A lysine at the tip of a helix, just before the chain turns into a loop, marked this site on a conserved domain protein from Bacillota. The binder was an antibody Fv, numbered sequentially along each chain.

Target: MENIIGISEAARLIGIAEQPLRCMLKSNKCTFGVAYKREGSTRHIYRIDKNALDRCLKGEQNLFKN

Starting antibody: VH: EVKLVESGGGLGQPGGSLRLSCATSGFISNDGYHNWARQPPGKALEWLGFIGSELSGLTTEYSASVKGRFTISRDNSQGILYLQMNTLRAEDSATYYCARVNAKGELYWGQGTSVTVSS VL: DVLMTQTPLSLPVSLGDQASISCRFSQSLLSSYGTTLLEWYLQKSGQSPKLLIYKVSNRASGVPDRFSGSGSGTDFTLKISRVEAEDLGVYYCFQRRIAPYTFGGGTKLEIK

In silico complex, binder last:
Amino acid sequence: MENIIGISEAARLIGIAEQPLRCMLKSNKCTFGVAYKREGSTRHIYRIDKNALDRCLKGEQNLFKN
Amino acid sequence: EVKLVESGGGLGQPGGSLRLSCATSGFISNDGYHNWARQPPGKALEWLGFIGSELSGLTTEYSASVKGRFTISRDNSQGILYLQMNTLRAEDSATYYCARVNAKGELYWGQGTSVTVSS
Amino acid sequence: DVLMTQTPLSLPVSLGDQASISCRFSQSLLSSYGTTLLEWYLQKSGQSPKLLIYKVSNRASGVPDRFSGSGSGTDFTLKISRVEAEDLGVYYCFQRRIAPYTFGGGTKLEIK
């Protein structure tokens, strides 16, 4: 596993519930990940950058965009 | 509410060892970075080092004053952080603090534990 | 390592005066991630340090608005608009952008 972690693990590490995290990612409010849809799909794919999340856990980067 | 409580301070001897503990509670996140600092009597605060998240692979950094003598470790299953102090010197006499960032990036500090190394 | 200078070492004031404390660094603390990890602490005699300002200019919870932080890059300032007796003590700046992290040497705010 290189630079990607799952929603469940990220939510636990940040200390928020999974549903709010998904909503924030879909709304482009997170600094450490994105959500997008593949062509022809109605389901979101979530990509969470492990290094960016760790910078947040270190306090070097804000978790959320204003 | 969040709390950090240091313990294990006391009297040490030159060349000896002490192990300090920091119990954490009330933090939502389980994987934040953790820092140690100290303050000798009548002197300025001095940062000693940090230990990183499990996500980071438990990376560590140390100040030059303690590198090679002190080791920071953590037991995430118990929520306890440690400072292993080896090869103690008189100048290690100080109040020792642990600290941890919250989700906003604010550092929360404990009340400190006193270490005296006989001269 | 980042070298830093906190000035002045001693700052005698009368109550009601404005006070200003400076920290300067040998390297910029600017981050590509949008934060500058520069903090100010007050330590009163016999107590642990208390966070006043984080991320250059944000007041911590319960800190009166007479405290303000400013600066960028290598130069940072803490200002107290009207010093009160409860503000007396030793002030420290602290950077945690570039390891090894560094505290300033302290500024003792005291009555003339």

All structures and binding changes here were computed, and none was measured. Each design was compared with its parent, the best sequence up to that point.

At the start, heavy-chain Y33 and F50 lay against that lysine, target K58. Heavy-chain Y33 and S53 hydrogen-bonded to target D54, while the light chain met the target's E60–N62 loop.

## Design 1

Heavy-chain S53R with light-chain Y33R was predicted to be severely damaging. No reliable pose emerged. The serine had bonded to target D54 and the tyrosine had rested against target R55, so crowding at the first position or charge repulsion at the second was plausible.

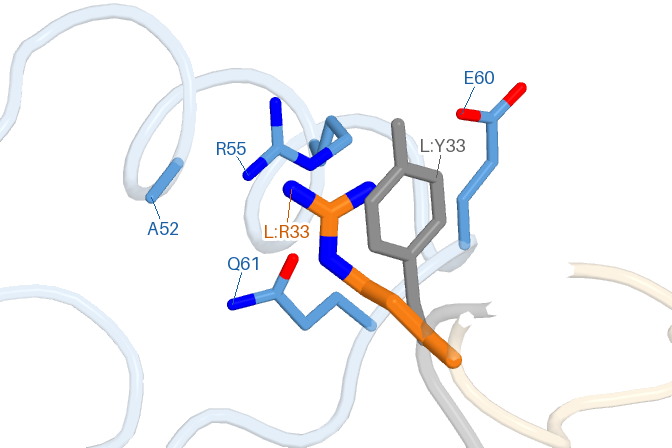
Light-chain Y33R overlaid on the parent pose near target R55 and E60, with the old side chain gray, the new orange and the target blue. In every panel, a dashed line is a polar contact in that particular model; the discussion ignores those that don't recur across predictions.

## Design 2

With heavy-chain L55E and light-chain K55Q/Y101I, the modelled interface deteriorated sharply. The pose became uncertain. The CDR-H2 leucine had nestled among target L13, K50, L53, D54 and L57, a largely nonpolar patch probably unsuited to glutamate. The lysine had bonded to target N62, while the tyrosine had only grazed K58.

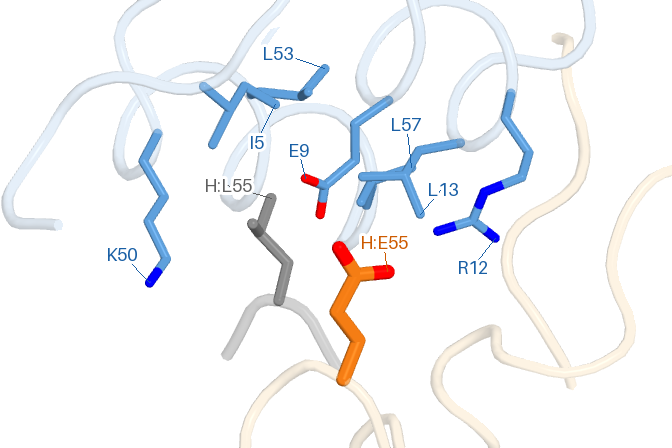
Heavy-chain L55E overlaid on the parent pose among target L13, K50, L53 and L57.

## Design 3

Heavy-chain D31V/Y33G was predicted to diminish binding greatly. In CDR-H1, the aspartate had touched target L13, and the tyrosine had spanned D54, L57 and K58. Glycine offered neither ring nor hydroxyl, perhaps explaining why no dependable pose remained.

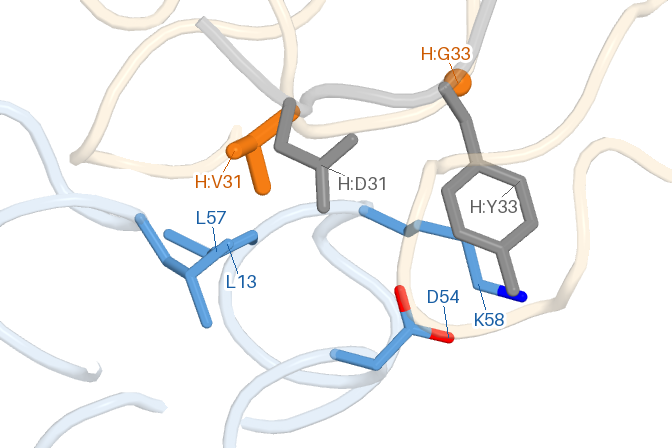
Heavy-chain D31V/Y33G with target L13, D54, L57 and K58.

## Design 4

Heavy-chain D31F/Y33R was also predicted to be highly damaging. The complex could not be placed reliably. Arginine might have paired with target D54, but it removed the aromatic ring and risked repelling K58, while phenylalanine added bulk beside L13.

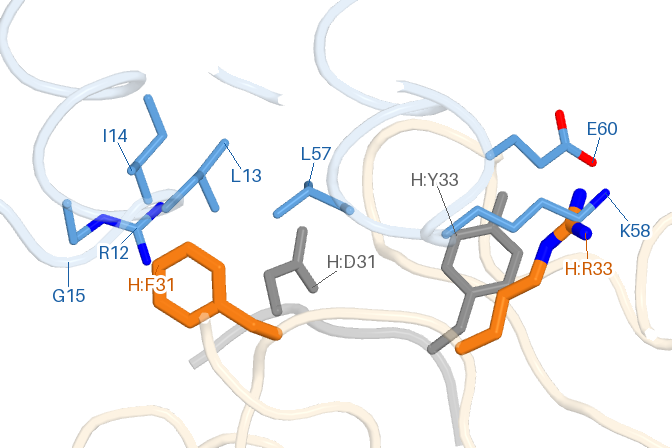
Heavy-chain D31F/Y33R overlaid on the parent pose near target L13, L57 and K58.

## Design 5

Light-chain T35S/K55R improved the modelled interface and became the parent. In CDR-L2, arginine kept lysine's hydrogen bond to target N62, added one to the G59 backbone and lay along E60 and Q61. Its broad guanidinium group probably suited this loop, though serine may have contributed despite trading threonine's bond to the E60 backbone for simple contact. Heavy-chain A103 also gained a backbone bond with target L63.

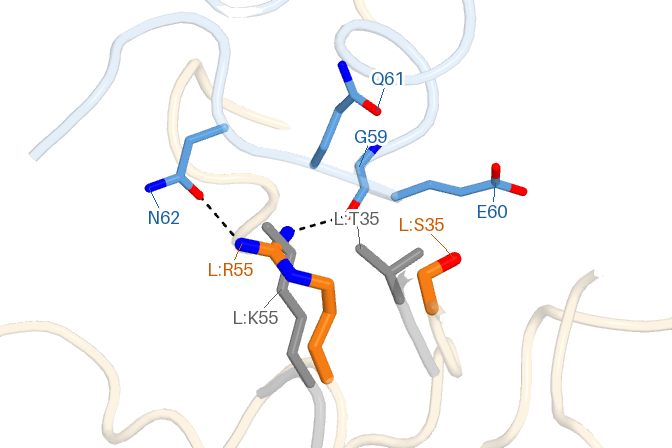
Light-chain T35S/K55R beside target G59 to N62, with the old binder overlaid on the new pose.

## Design 6

Heavy-chain D31T with light-chain L37P was predicted to diminish binding. Threonine still bonded to target L13 but no longer reached L57, and proline gave up leucine's contacts with K58 and E60. Heavy-chain Y33 and A103 lost backbone bonds too, suggesting a wider loosening.

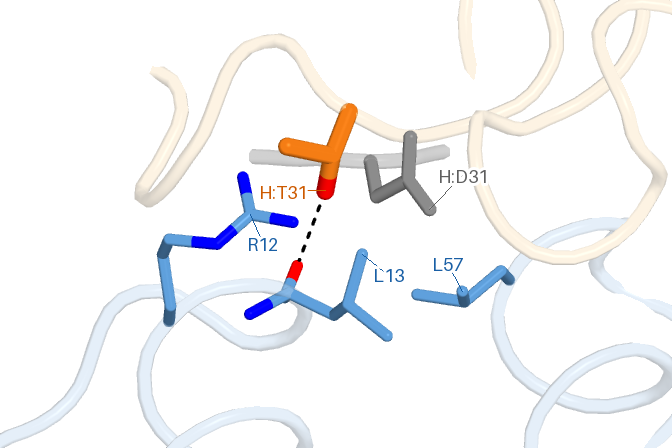
Heavy-chain D31T with target R12, L13 and L57.

## Design 7

The modelled interface deteriorated badly under heavy-chain Y33E/S56Y/V101T. No trustworthy pose was found. Glutamate replaced a hydrogen-bond donor beside acidic target D54, tyrosine enlarged a serine that had skimmed D54, and threonine made a contact with K58 more polar. Any of these could have hurt.

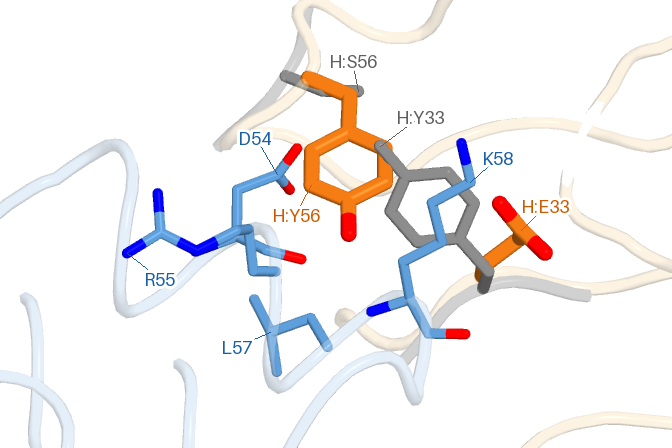
Heavy-chain Y33E/S56Y overlaid on the parent pose near target D54, L57 and K58.

## Design 8

Heavy-chain V101R with light-chain R96Y was predicted to be damaging. Valine's contact with target K58 became a hydrogen bond to its backbone, while the bond from light-chain position 96 moved from the K58 backbone to that of G59. Light-chain L37 left K58 and heavy-chain Y33 lost its backbone bond with target L57, so the new bonds apparently came at the expense of fit.

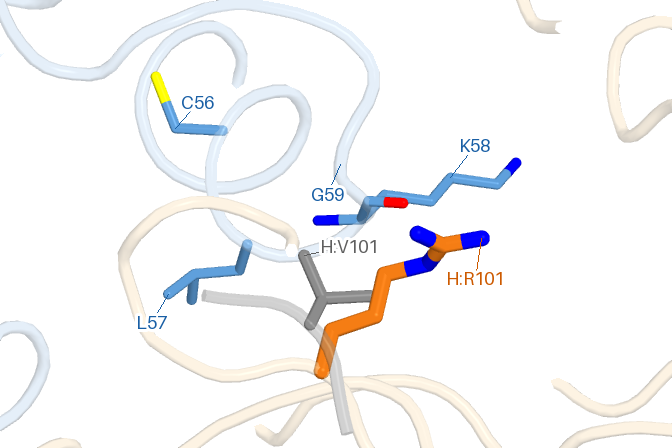
Heavy-chain V101R beside target C56 to G59.

## Design 9

Heavy-chain S29H/G32R left predicted binding essentially unchanged, and the parent stayed. Histidine, like serine, only brushed the target. Arginine bonded to the target I14 backbone and leaned on L57, which glycine had scarcely reached. However, heavy-chain D31 and L55 lost touch with L57, perhaps cancelling the gain.

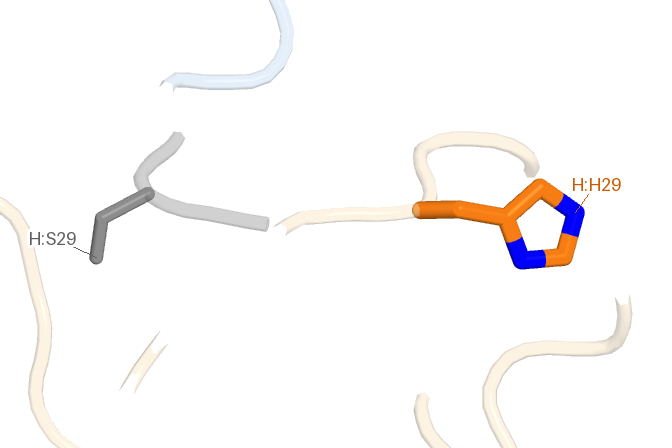
Heavy-chain S29H with the old binder overlaid on the new pose and no target residue close enough to draw.

## Design 10

Heavy-chain S29L with light-chain Y33N was predicted to boost binding and was carried forward. Leucine turned serine's glancing contacts into nonpolar packing against target L57 and L63, plus a backbone bond with I14. Neighboring heavy-chain N30 gained contacts with target R12, I14 and G15. Asparagine exchanged tyrosine's hold on target R55 for a bond to E60, so either replacement could have helped.

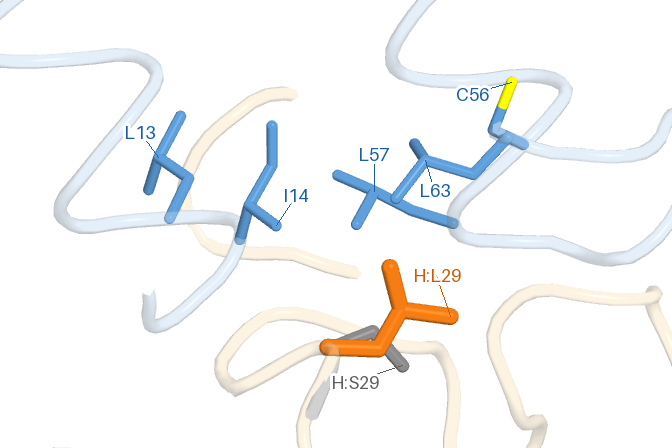
Heavy-chain S29L with target I14, L57 and L63.

## Design 11

Heavy-chain D31N/K104R was predicted to diminish binding. Asparagine still touched target L13 but lost aspartate's backbone bond there and its contact with L57. Position 104 stayed marginal near target N62. Heavy-chain N30 lost its bonds to the target's R12–I14 backbone, suggesting that CDR-H1 had slipped.

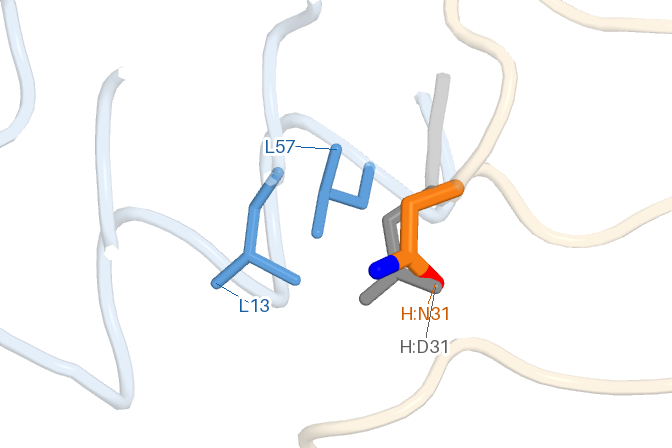
Heavy-chain D31N with target L13 and L57.

## Design 12

For heavy-chain Y33N with light-chain L37I, the modelled interface deteriorated steeply. Asparagine retained the backbone bond with target L57 and contact with K58 but lost D54, probably being too short to span the helix as tyrosine had. Isoleucine kept target E60 but lost leucine's contact with K58.

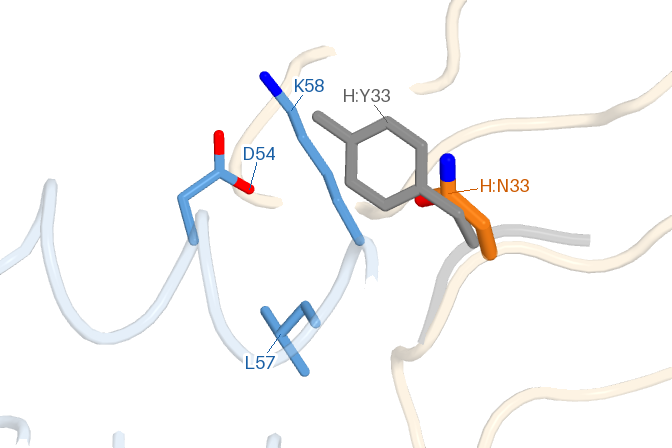
Heavy-chain Y33N with target D54, L57 and K58.

## Design 13

Heavy-chain L29Y/Y33F was predicted to be very damaging. No convincing pose survived. Phenylalanine preserved the ring but lacked the hydroxyl for target D54, while tyrosine may have been too large for leucine's place against L57 and L63.

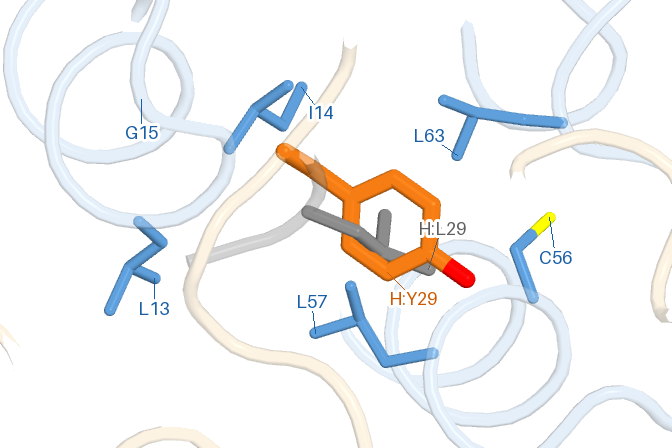
Heavy-chain L29Y with target I14, L57 and L63.

## Design 14

With heavy-chain Y33E and light-chain S35D, the modelled interface deteriorated. Glutamate kept only tyrosine's backbone bond with target L57, losing D54 and K58. Aspartate made a backbone bond with target E60, which serine had merely grazed, but light-chain N33 lost its bond to E60. Both replacements put acids near target acids, a likely cost.

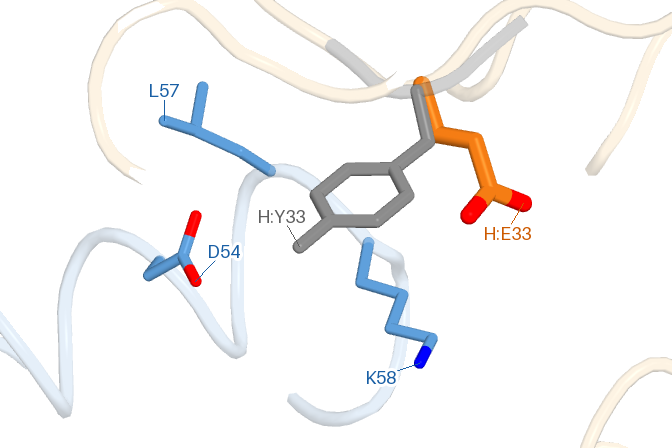
Heavy-chain Y33E with target D54, L57 and K58.

## Design 15

Light-chain S35T/R55K, restoring the starting residues, was predicted to diminish binding. Lysine held target E60 and N62 but missed Q61 and the G59 backbone, while threonine, like serine, only skimmed E60. This mirrored design 5 and pointed toward arginine, although the pair was never separated.

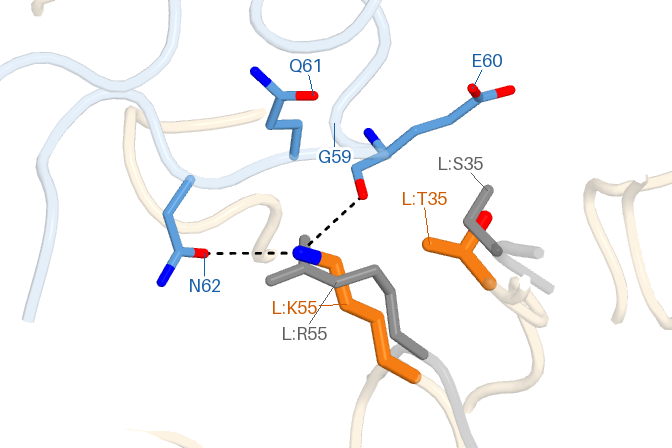
Light-chain S35T/R55K beside target G59 to N62.

## Design 16

Heavy-chain L55G/S56E was predicted to diminish binding drastically. The pose was again unreliable. Glycine removed the side chain covering target I5, L13, L53 and L57, and glutamate introduced a possible repulsion where serine had brushed D54.

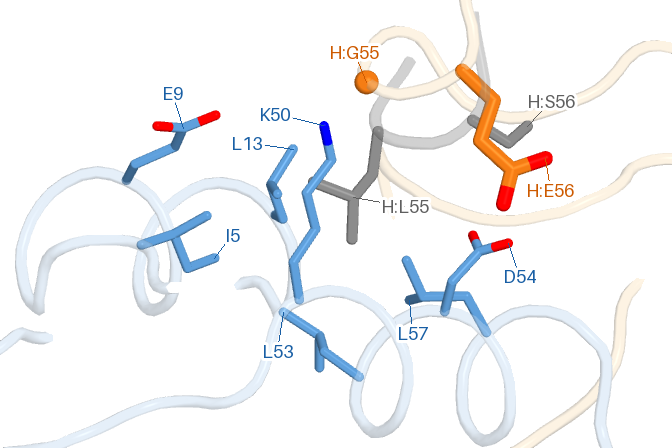
Heavy-chain L55G/S56E overlaid on the parent pose near target L13, L53, D54 and L57.

## Design 17

Heavy-chain L29P/D31N/H34A was predicted to be advantageous and became the parent. Proline sat against target I14 and L57, giving up leucine's L63 contact and I14 backbone bond. Asparagine lost target L57 but, unlike in design 11, kept the backbone bond with L13. Neither residue at position 34 made steady contact, and heavy-chain A103 reached target F64. The contacts did not clearly explain the gain, though proline may have steadied CDR-H1.

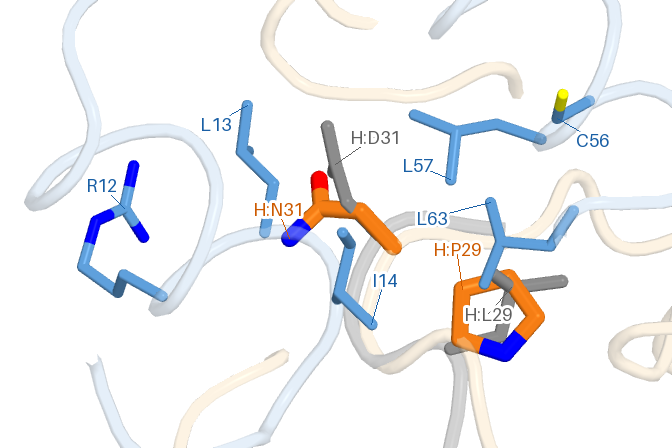
Heavy-chain L29P/D31N with target L13, I14 and L57.

## Design 18

Heavy-chain Y33Q with light-chain S35A/R55Y made the modelled interface deteriorate markedly. Glutamine kept only the backbone bond with target L57, and heavy-chain S53 also let go of D54. The new tyrosine bonded to target N62 without arginine's other loop contacts. Alanine exchanged serine's contact with target E60 for a backbone bond, evidently too little to compensate.

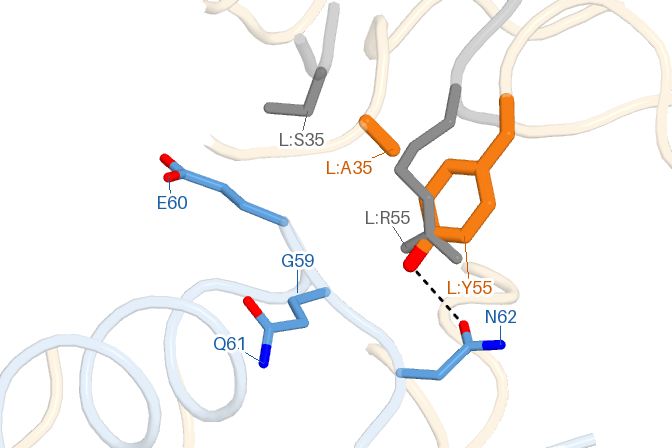
Light-chain S35A/R55Y beside target G59 to N62.

## What the predictions favored

Design 17 was the best overall, with a confidently modelled interface and predicted binding far better than the start. It carried heavy-chain S29P/D31N/H34A and light-chain Y33N/T35S/K55R.

Final antibody: VH: EVKLVESGGGLGQPGGSLRLSCATSGFIPNNGYANWARQPPGKALEWLGFIGSELSGLTTEYSASVKGRFTISRDNSQGILYLQMNTLRAEDSATYYCARVNAKGELYWGQGTSVTVSS VL: DVLMTQTPLSLPVSLGDQASISCRFSQSLLSSNGSTLLEWYLQKSGQSPKLLIYRVSNRASGVPDRFSGSGSGTDFTLKISRVEAEDLGVYYCFQRRIAPYTFGGGTKLEIK

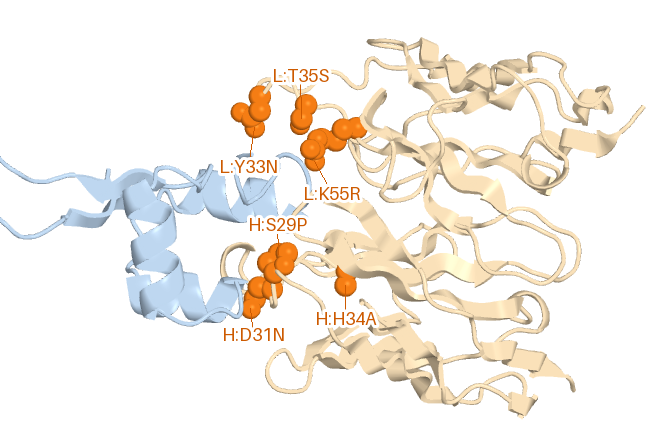
The final complex, with the target pale blue, the binder pale orange and side chains changed from the start as orange spheres.

Because replacements always came in groups, individual preferences remained inferences. On the target helix, the predictions favored tyrosine at heavy-chain 33, its ring against L57 and K58 and its hydroxyl at D54, supported by the small donor heavy-chain S53. They favored leucine at heavy-chain 55 over target L13 and L53, and proline or leucine at heavy-chain 29 against L57, with CDR-H1 bonded to the target's L13–I14 backbone.

Along the target loop, they favored arginine at light-chain 55 paired with serine at 35. Around target K58, they favored keeping nonpolar heavy-chain V101 and light-chain L37, with light-chain R96 bonding to its backbone.

The changes to avoid were replacing heavy-chain Y33 or L55, adding acids beside target D54 or E60, and giving up close packing around K58 for new hydrogen bonds.